The site on this target, a SpoVG family septation protein from the Nitrospinae/Tectomicrobia group, poses a mixed chemical problem. Aromatic side chains lie beside lysines, an arginine and a glycine-rich loop, so a binder has to cover nonpolar surface while accommodating charges and exposed backbone. Every structure and binding outcome described here is computed, not measured.

Target sequence: MSSLQITDVKVYPFDTTGAGGKIKAFAEVVFNDALLIKGLKVVQGTGGGLFVSFPTQRSREGHFHELVVPLDNSIREMIRKKVIEEYKKLE

Starting minibinder, 83 residues: GVVVDFDAVDKKYLEHVQDDDAVAAIAVFLLRKQGIDLRSLSEKDKNDILDRFIDKLGNPEFRLYRSDIRRAFDENMEYALRQ

Mutations are always in the binder. Each candidate is made from, and compared with, the best design so far, called the parent.

## Candidate 1: E15R, R32K

Binder E15, in helix 1, forms a salt bridge with target K38, and R32, in helix 2, rests against target A19. Predicted binding under E15R and R32K is roughly preserved, and the parent stays.

K32 still meets target A19, while R15 gives up the salt bridge and only grazes target Y12. The binder shifts, losing some helix 1 packing but pairing D21 with target K22 and bringing Q18 against target G39. These changes may offset one another.

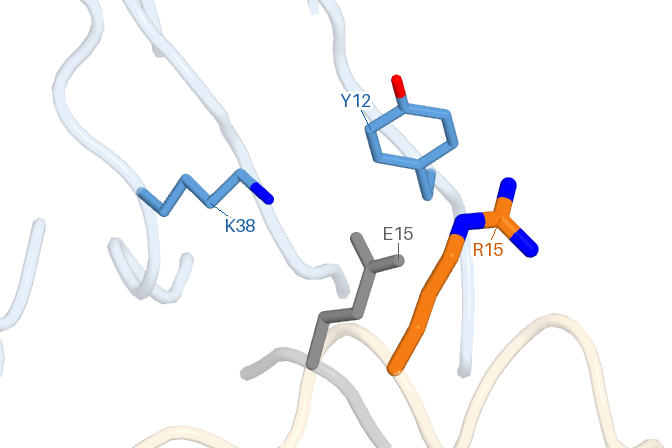
E15R beside target Y12 and K38, with the old side chain in gray, the new one in orange and target residues in blue. In every panel, a dashed line is a polar contact in that particular model; the text follows the consensus of the predictions, so the two can differ.

## Candidate 2: Y13L

Binder Y13, in helix 1, lies against target Y12, P13, F14 and F26 and hydrogen-bonds to the P13 backbone. The Y13L variant shows no real gain or loss in the prediction and is not kept.

Leucine still reaches the aromatic residues but loses target P13. Binder K12 also leaves target Y12, and the E15 salt bridge goes. Neither the tyrosine ring nor its hydrogen bond appears essential.

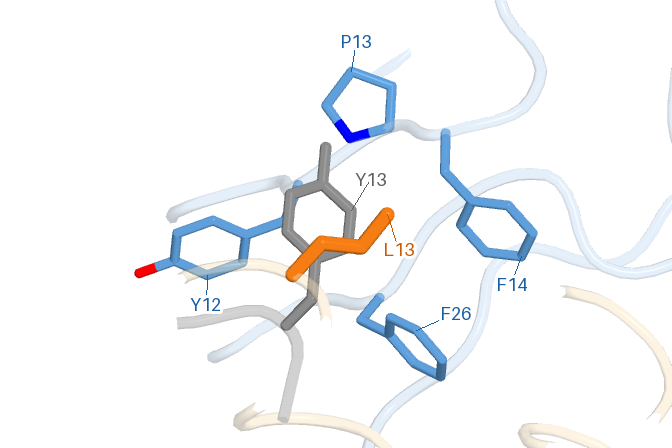
Y13L with target Y12, P13, F14 and F26.

## Candidate 3: A22V, N76Y

Binder A22, in helix 2, sits against target F26, while N76, in helix 4, brushes target G21 and K22. The computed result for A22V with N76Y is weaker binding, so both are dropped.

The model cannot place this candidate reliably. Both mutations add bulk, and crowding at either position is plausible.

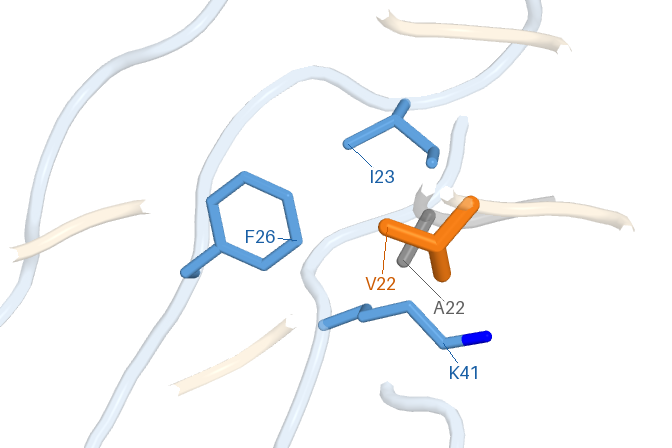
A22V with target I23, F26 and K41.

## Candidate 4: Y13S, E15R, D21E

Binder Y13 covers the target's aromatic patch, E15 pairs with target K38, and D21, in helix 2, just reaches target I23. With Y13S, E15R and D21E, the binder is expected to bind better, and this becomes the parent.

S13 touches only target F14, R15 has no stable partner, and E21 skims target T56 and F64. The binder shifts, bringing V9 onto target F14 and Q18 onto target K38 and G39. It loses the K12 contact with target Y12, the H16 hydrogen bond to target E28 and the D20 salt bridge to target R58. The gain may come from the new seating, but no single mutation can be credited.

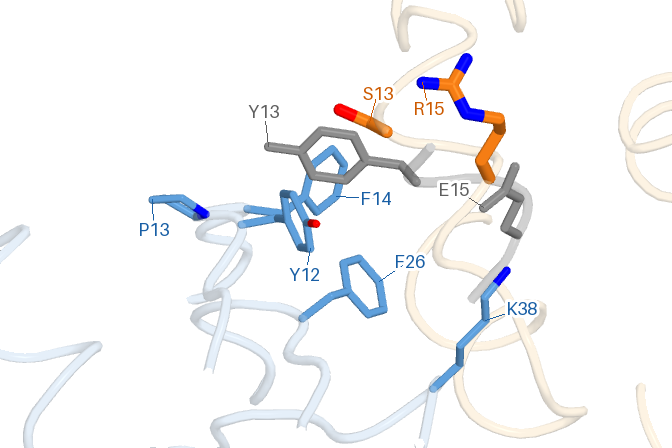
Y13S and E15R with target Y12, P13, F14, F26 and K38.

## Candidate 5: D19E, E21R, E75D

Binder D19, in the loop before helix 2, forms a salt bridge with target K41, contacts P55 and hydrogen-bonds to T56. Binder E21 is peripheral, and E75, in helix 4, pairs with target R58. In silico, D19E, E21R and E75D should lower affinity sharply, and the parent stays.

No dependable complex emerges. Changing the length of the acids could misalign their salt bridges, and arginine adds positive charge near an already basic surface.

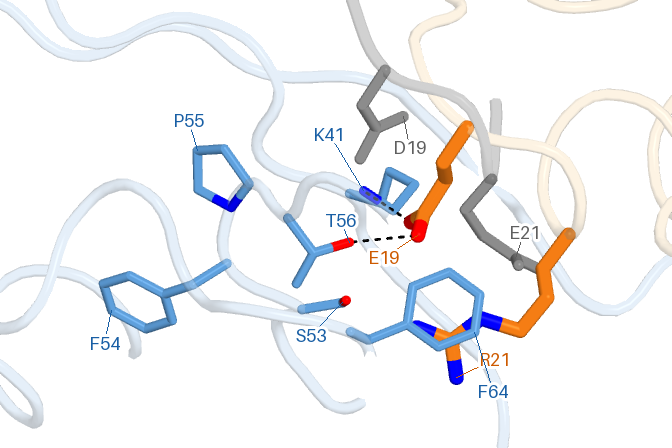
D19E and E21R with target K41, P55, T56 and F64.

## Candidate 6: D19E, R71L, E75N

Binder D19 engages target K41, P55 and T56. In helix 4, R71 lies against target R58 despite their like charges, and E75 pairs with that same arginine. Modelled binding under D19E, R71L and E75N is severely impaired, so none is kept.

The binder's placement becomes uncertain. As in candidate 5, both acids change, so either could be responsible, and leucine may contribute.

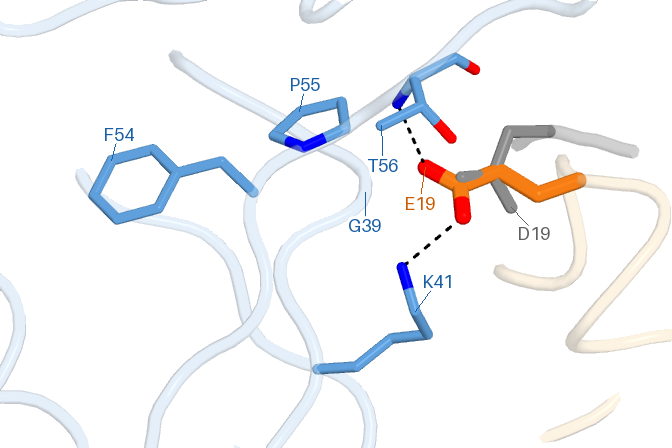
D19E with target K41, F54, P55 and T56.

## Candidate 7: H16Q

Binder H16, in helix 1, leans on target Y12 and F26. The H16Q variant is predicted to bind far worse and is dropped.

There is no trustworthy structure to explain why. This parent appears sensitive to a change at the aromatic patch, where its S13 offers little cover.

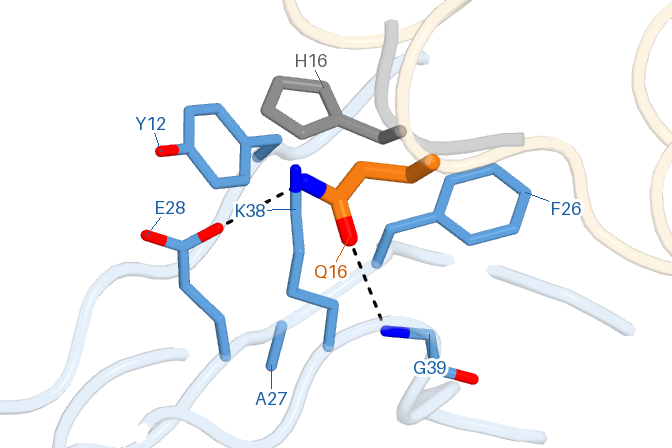
H16Q with target Y12, F26, E28 and G39.

## Candidate 8: E21D

Binder E21 makes only glancing contact with target T56 and F64. Computed binding for E21D, which restores the starting residue, is essentially unaltered, and E21 stays.

D21 forms a salt bridge with target K22 to no evident benefit, perhaps because an exposed ion pair competes with water. This also suggests that D21E contributes little to candidate 4.

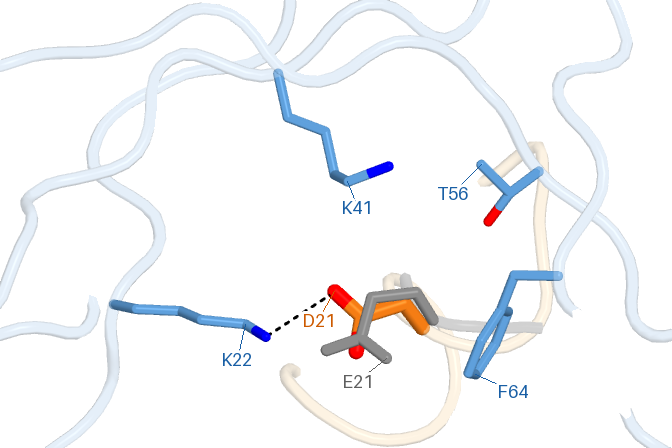
E21D with target K22, K41, T56 and F64.

## Candidate 9: H16M, D19N

Binder H16 contacts target Y12 and F26, and D19 holds target K41 and T56. With H16M and D19N, the binder is expected to bind much worse, and the parent is retained.

The prediction settles on no reliable arrangement. Asparagine cannot form the salt bridge, but changing position 16 alone is already costly in this parent, so the cause is unresolved.

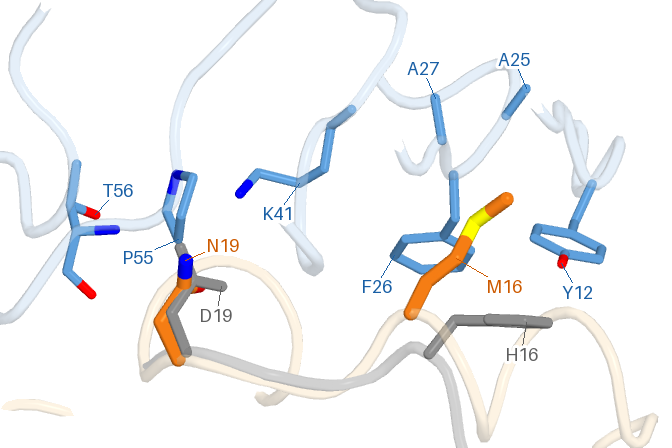
H16M and D19N with target Y12, F26, K41 and T56.

## Candidate 10: D20Y, A80V

Binder D20, at the start of helix 2, lightly touches target T56, Q57 and R58, and A80, in helix 4, sits against target G20. In silico, D20Y and A80V should reduce affinity greatly, so neither goes forward.

The complex is poorly defined. Tyrosine removes an acid near target R58, and valine may be too wide for a close approach to the glycine loop.

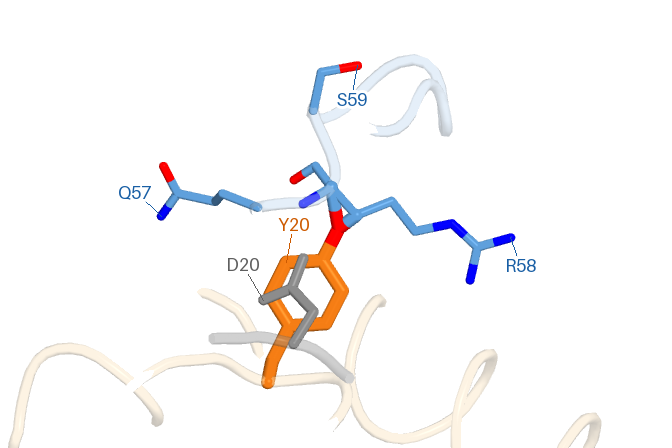
D20Y with target Q57, R58 and S59.

## Candidate 11: A25G

Binder A25, in helix 2, touches target I23. Predicted binding under A25G is about the same, and alanine stays.

Glycine makes no lasting contact, while binder K33 now reaches target A19. The alanine methyl seems to be a minor contributor.

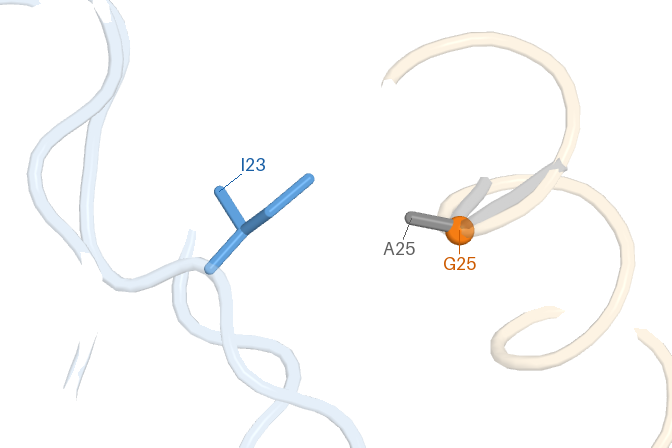
A25G with target I23.

## Candidate 12: V9I, K33N, D68Y

Binder V9, in the loop before helix 1, contacts target F14. K33, in helix 2, grazes target A19, and D68, in helix 4, lies against target R58. The V9I, K33N, D68Y variant is modelled to bind far worse and is discarded.

No convincing binding mode remains. Losing negative charge beside target R58 is one possible cause, though the mutations are not separated.

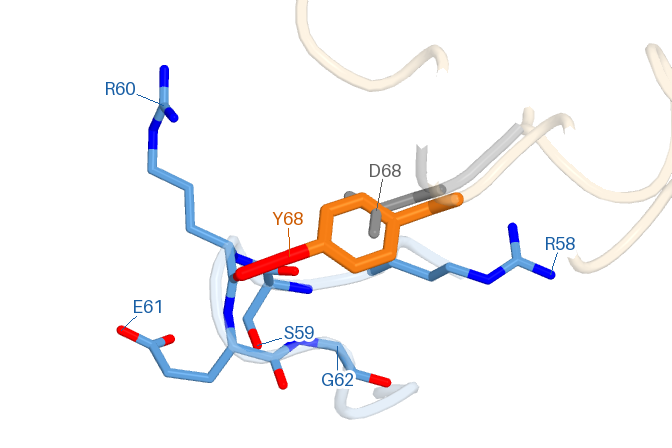
D68Y with target R58, S59 and R60.

## Candidate 13: D19N, R71W, Y79H

Binder D19 pairs with target K41, R71 adjoins target R58, and Y79, in helix 4, covers target G20, G21 and K22. The computation for D19N, R71W and Y79H gives much weaker binding, and the parent stands.

The binder has no well-defined position. The missing charge at 19, the bulky tryptophan and the smaller ring at 79 could each contribute.

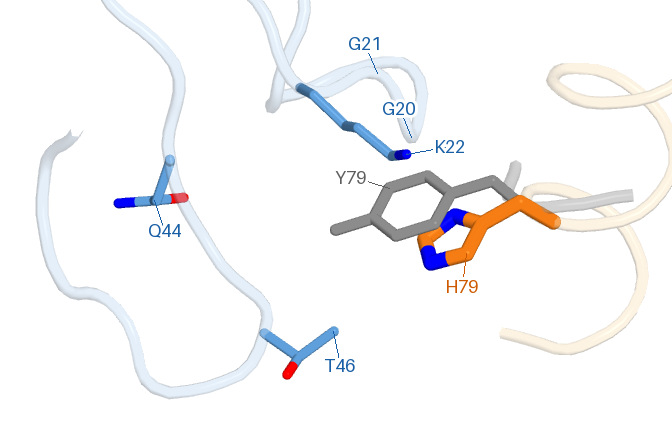
Y79H with target G20, G21, K22 and Q44.

## Candidate 14: K33M, D68N

Binder K33 is at the edge of target A19, and D68 contacts target R58. With K33M and D68N, the binder is expected to bind far worse, so both are left behind.

Again the complex is unresolved. Asparagine keeps the size of aspartate, which hints that charge matters at 68, but position 33 also changes here, as in candidate 12.

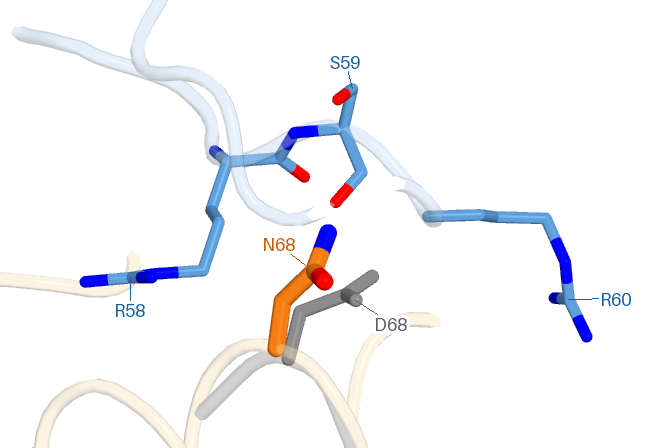
D68N with target R58, S59 and R60.

## Candidate 15: A80D

Binder A80 rests on target G20. In silico, A80D should lower affinity substantially, and it is not kept.

No reliable structure results, but this mutation stands alone. A larger, charged group probably fits poorly against the glycine backbone, and a size limit would also fit the outcome with A80V.

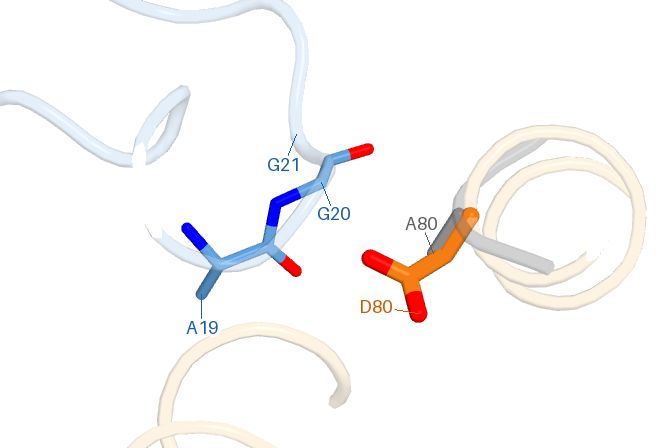
A80D with target A19, G20 and G21.

## Candidate 16: Q18G, R32M, A72K

Binder Q18, in the loop after helix 1, contacts target K38 and G39. R32 touches target A19 and hydrogen-bonds to its backbone, and A72, in helix 4, brushes target R58. Computed binding under Q18G, R32M and A72K is strongly impaired, and the parent stays.

The model finds no secure fit. Glycine removes packing, methionine cannot donate the hydrogen bond, and lysine may repel target R58.

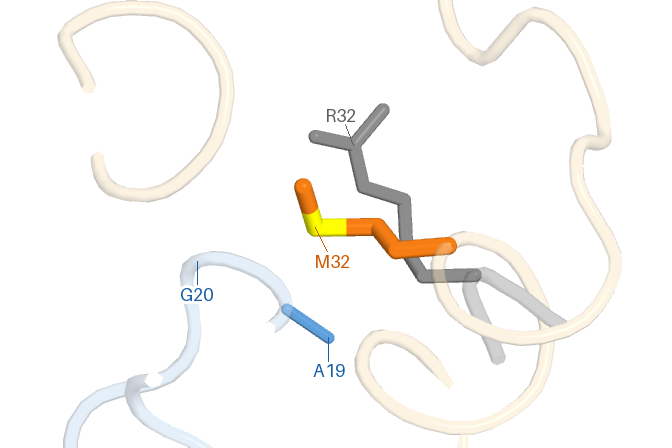
R32M with target A19 and G20.

## Candidate 17: E21K, I26L, R71E

Binder E21 skims target T56 and F64, I26 in helix 2 presses on target F14 and F26, and R71 neighbors target R58. The E21K, I26L, R71E variant is predicted to bind much worse and is dropped.

Its placement is uncertain. Glutamate should complement target R58, but any benefit may be outweighed by the positive charge at 21 or the altered shape at 26.

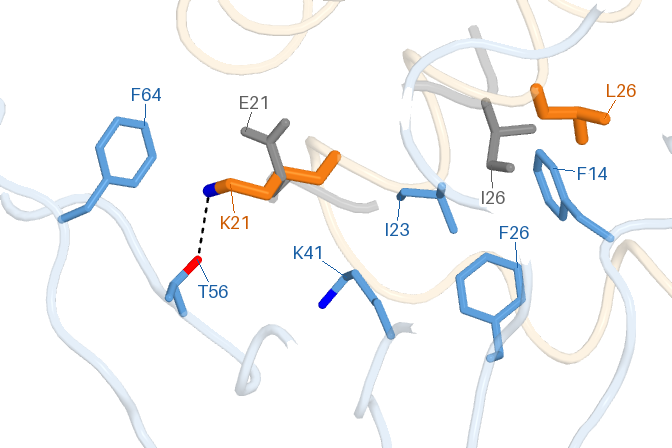
E21K and I26L with target F14, F26, K41 and T56.

## Candidate 18: S13I, R71Q

Binder S13 touches only target F14, and R71 holds a positive charge close to target R58. Computed binding for S13I with R71Q is tighter, and this becomes the parent.

I13 reaches target F14 and F26, while Q71 stays against target R58 without the repulsion. Binder A22 regains target F26 and K33 meets target A19, though D19 loses a hydrogen bond to target T56. Better nonpolar cover and charge relief are both plausible, and their shares are unknown.

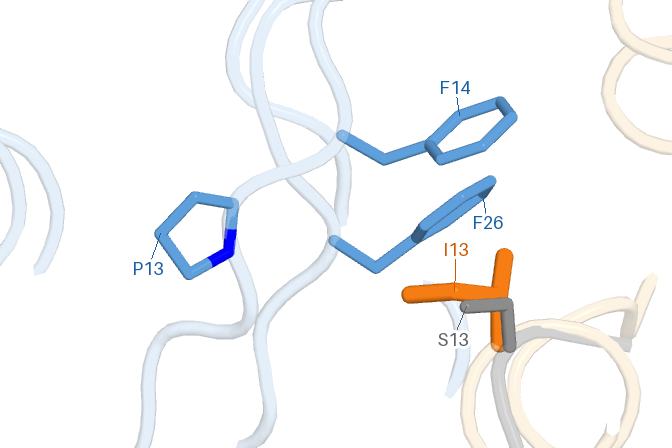
S13I with target P13, F14 and F26.

## Candidate 19: H16Q

Binder H16 lies against target Y12 and F26, now with I13 one helical turn away. With H16Q, the binder is expected to bind far better, and the mutation is kept.

Q16 retains the aromatic contacts and adds hydrogen bonds to target E28 and the G39 backbone. Binder K12 and I13 now meet target Y12, and Q18 reaches target P55, while K33 leaves target A19. The same mutation is predicted to be very harmful in candidate 7, whose parent differs only at 13 and 71. Perhaps I13 seats helix 1 so that the amide can reach its partners, although Q71 may also matter.

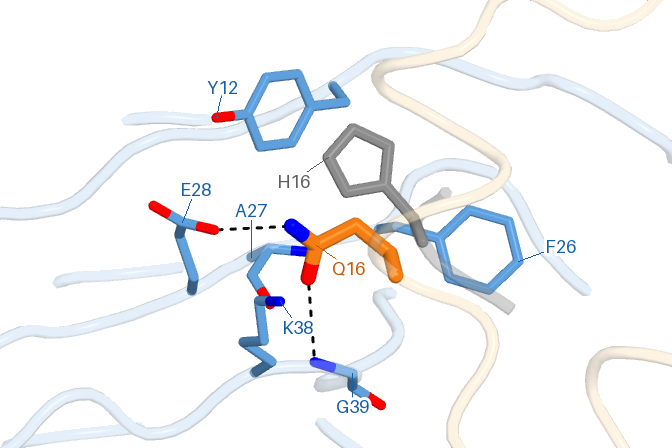
H16Q with target Y12, F26, E28 and G39.

## What the target asks of a binder

Candidate 19 is the best design overall. It carries Y13I, E15R, H16Q, D21E and R71Q, has a confidently modelled interface, and is predicted to bind far better than the start.

Final sequence: GVVVDFDAVDKKILRQVQDDEAVAAIAVFLLRKQGIDLRSLSEKDKNDILDRFIDKLGNPEFRLYRSDIRQAFDENMEYALRQ

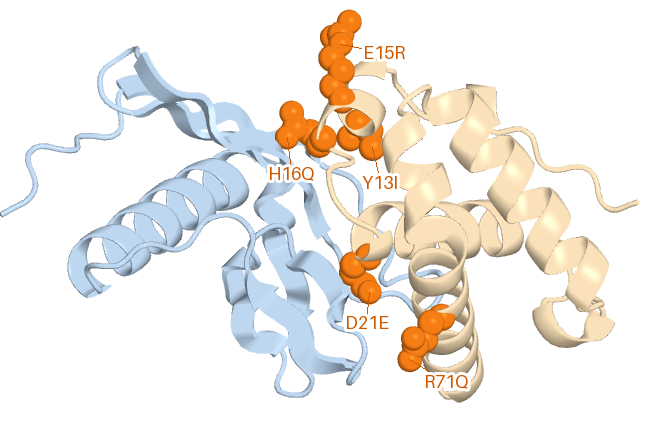
The final complex, with the target in pale blue, the binder in pale orange and side chains that differ from the start as orange spheres.

The predictions favor nonpolar cover over target Y12, F14 and F26, supplied by binder I13, A22, I26 and F29. At the edge of that patch they favor glutamine at 16, bonded to target E28 and G39, but only in the design that also has I13 and Q71. A mutation rejected in one parent can therefore be worth testing in another.

Toward the basic residues, they favor keeping binder D19 for target K41 and T56, and D68, a neutral Q71 and E75 on the helix that faces target R58. Along the target's glycine loop, they favor a small residue at 80, with R32 and Y79 retained. Positions 15 and 25 look more forgiving, and either acid serves at 21.

The changes to avoid, by these predictions, are a larger or charged residue at 80 and, less certainly, altering the acids at 19, 68 and 75, placing a positive charge at 21, or adding bulk at 22 and 76. These latter cautions come from combined mutations, so each is only provisional.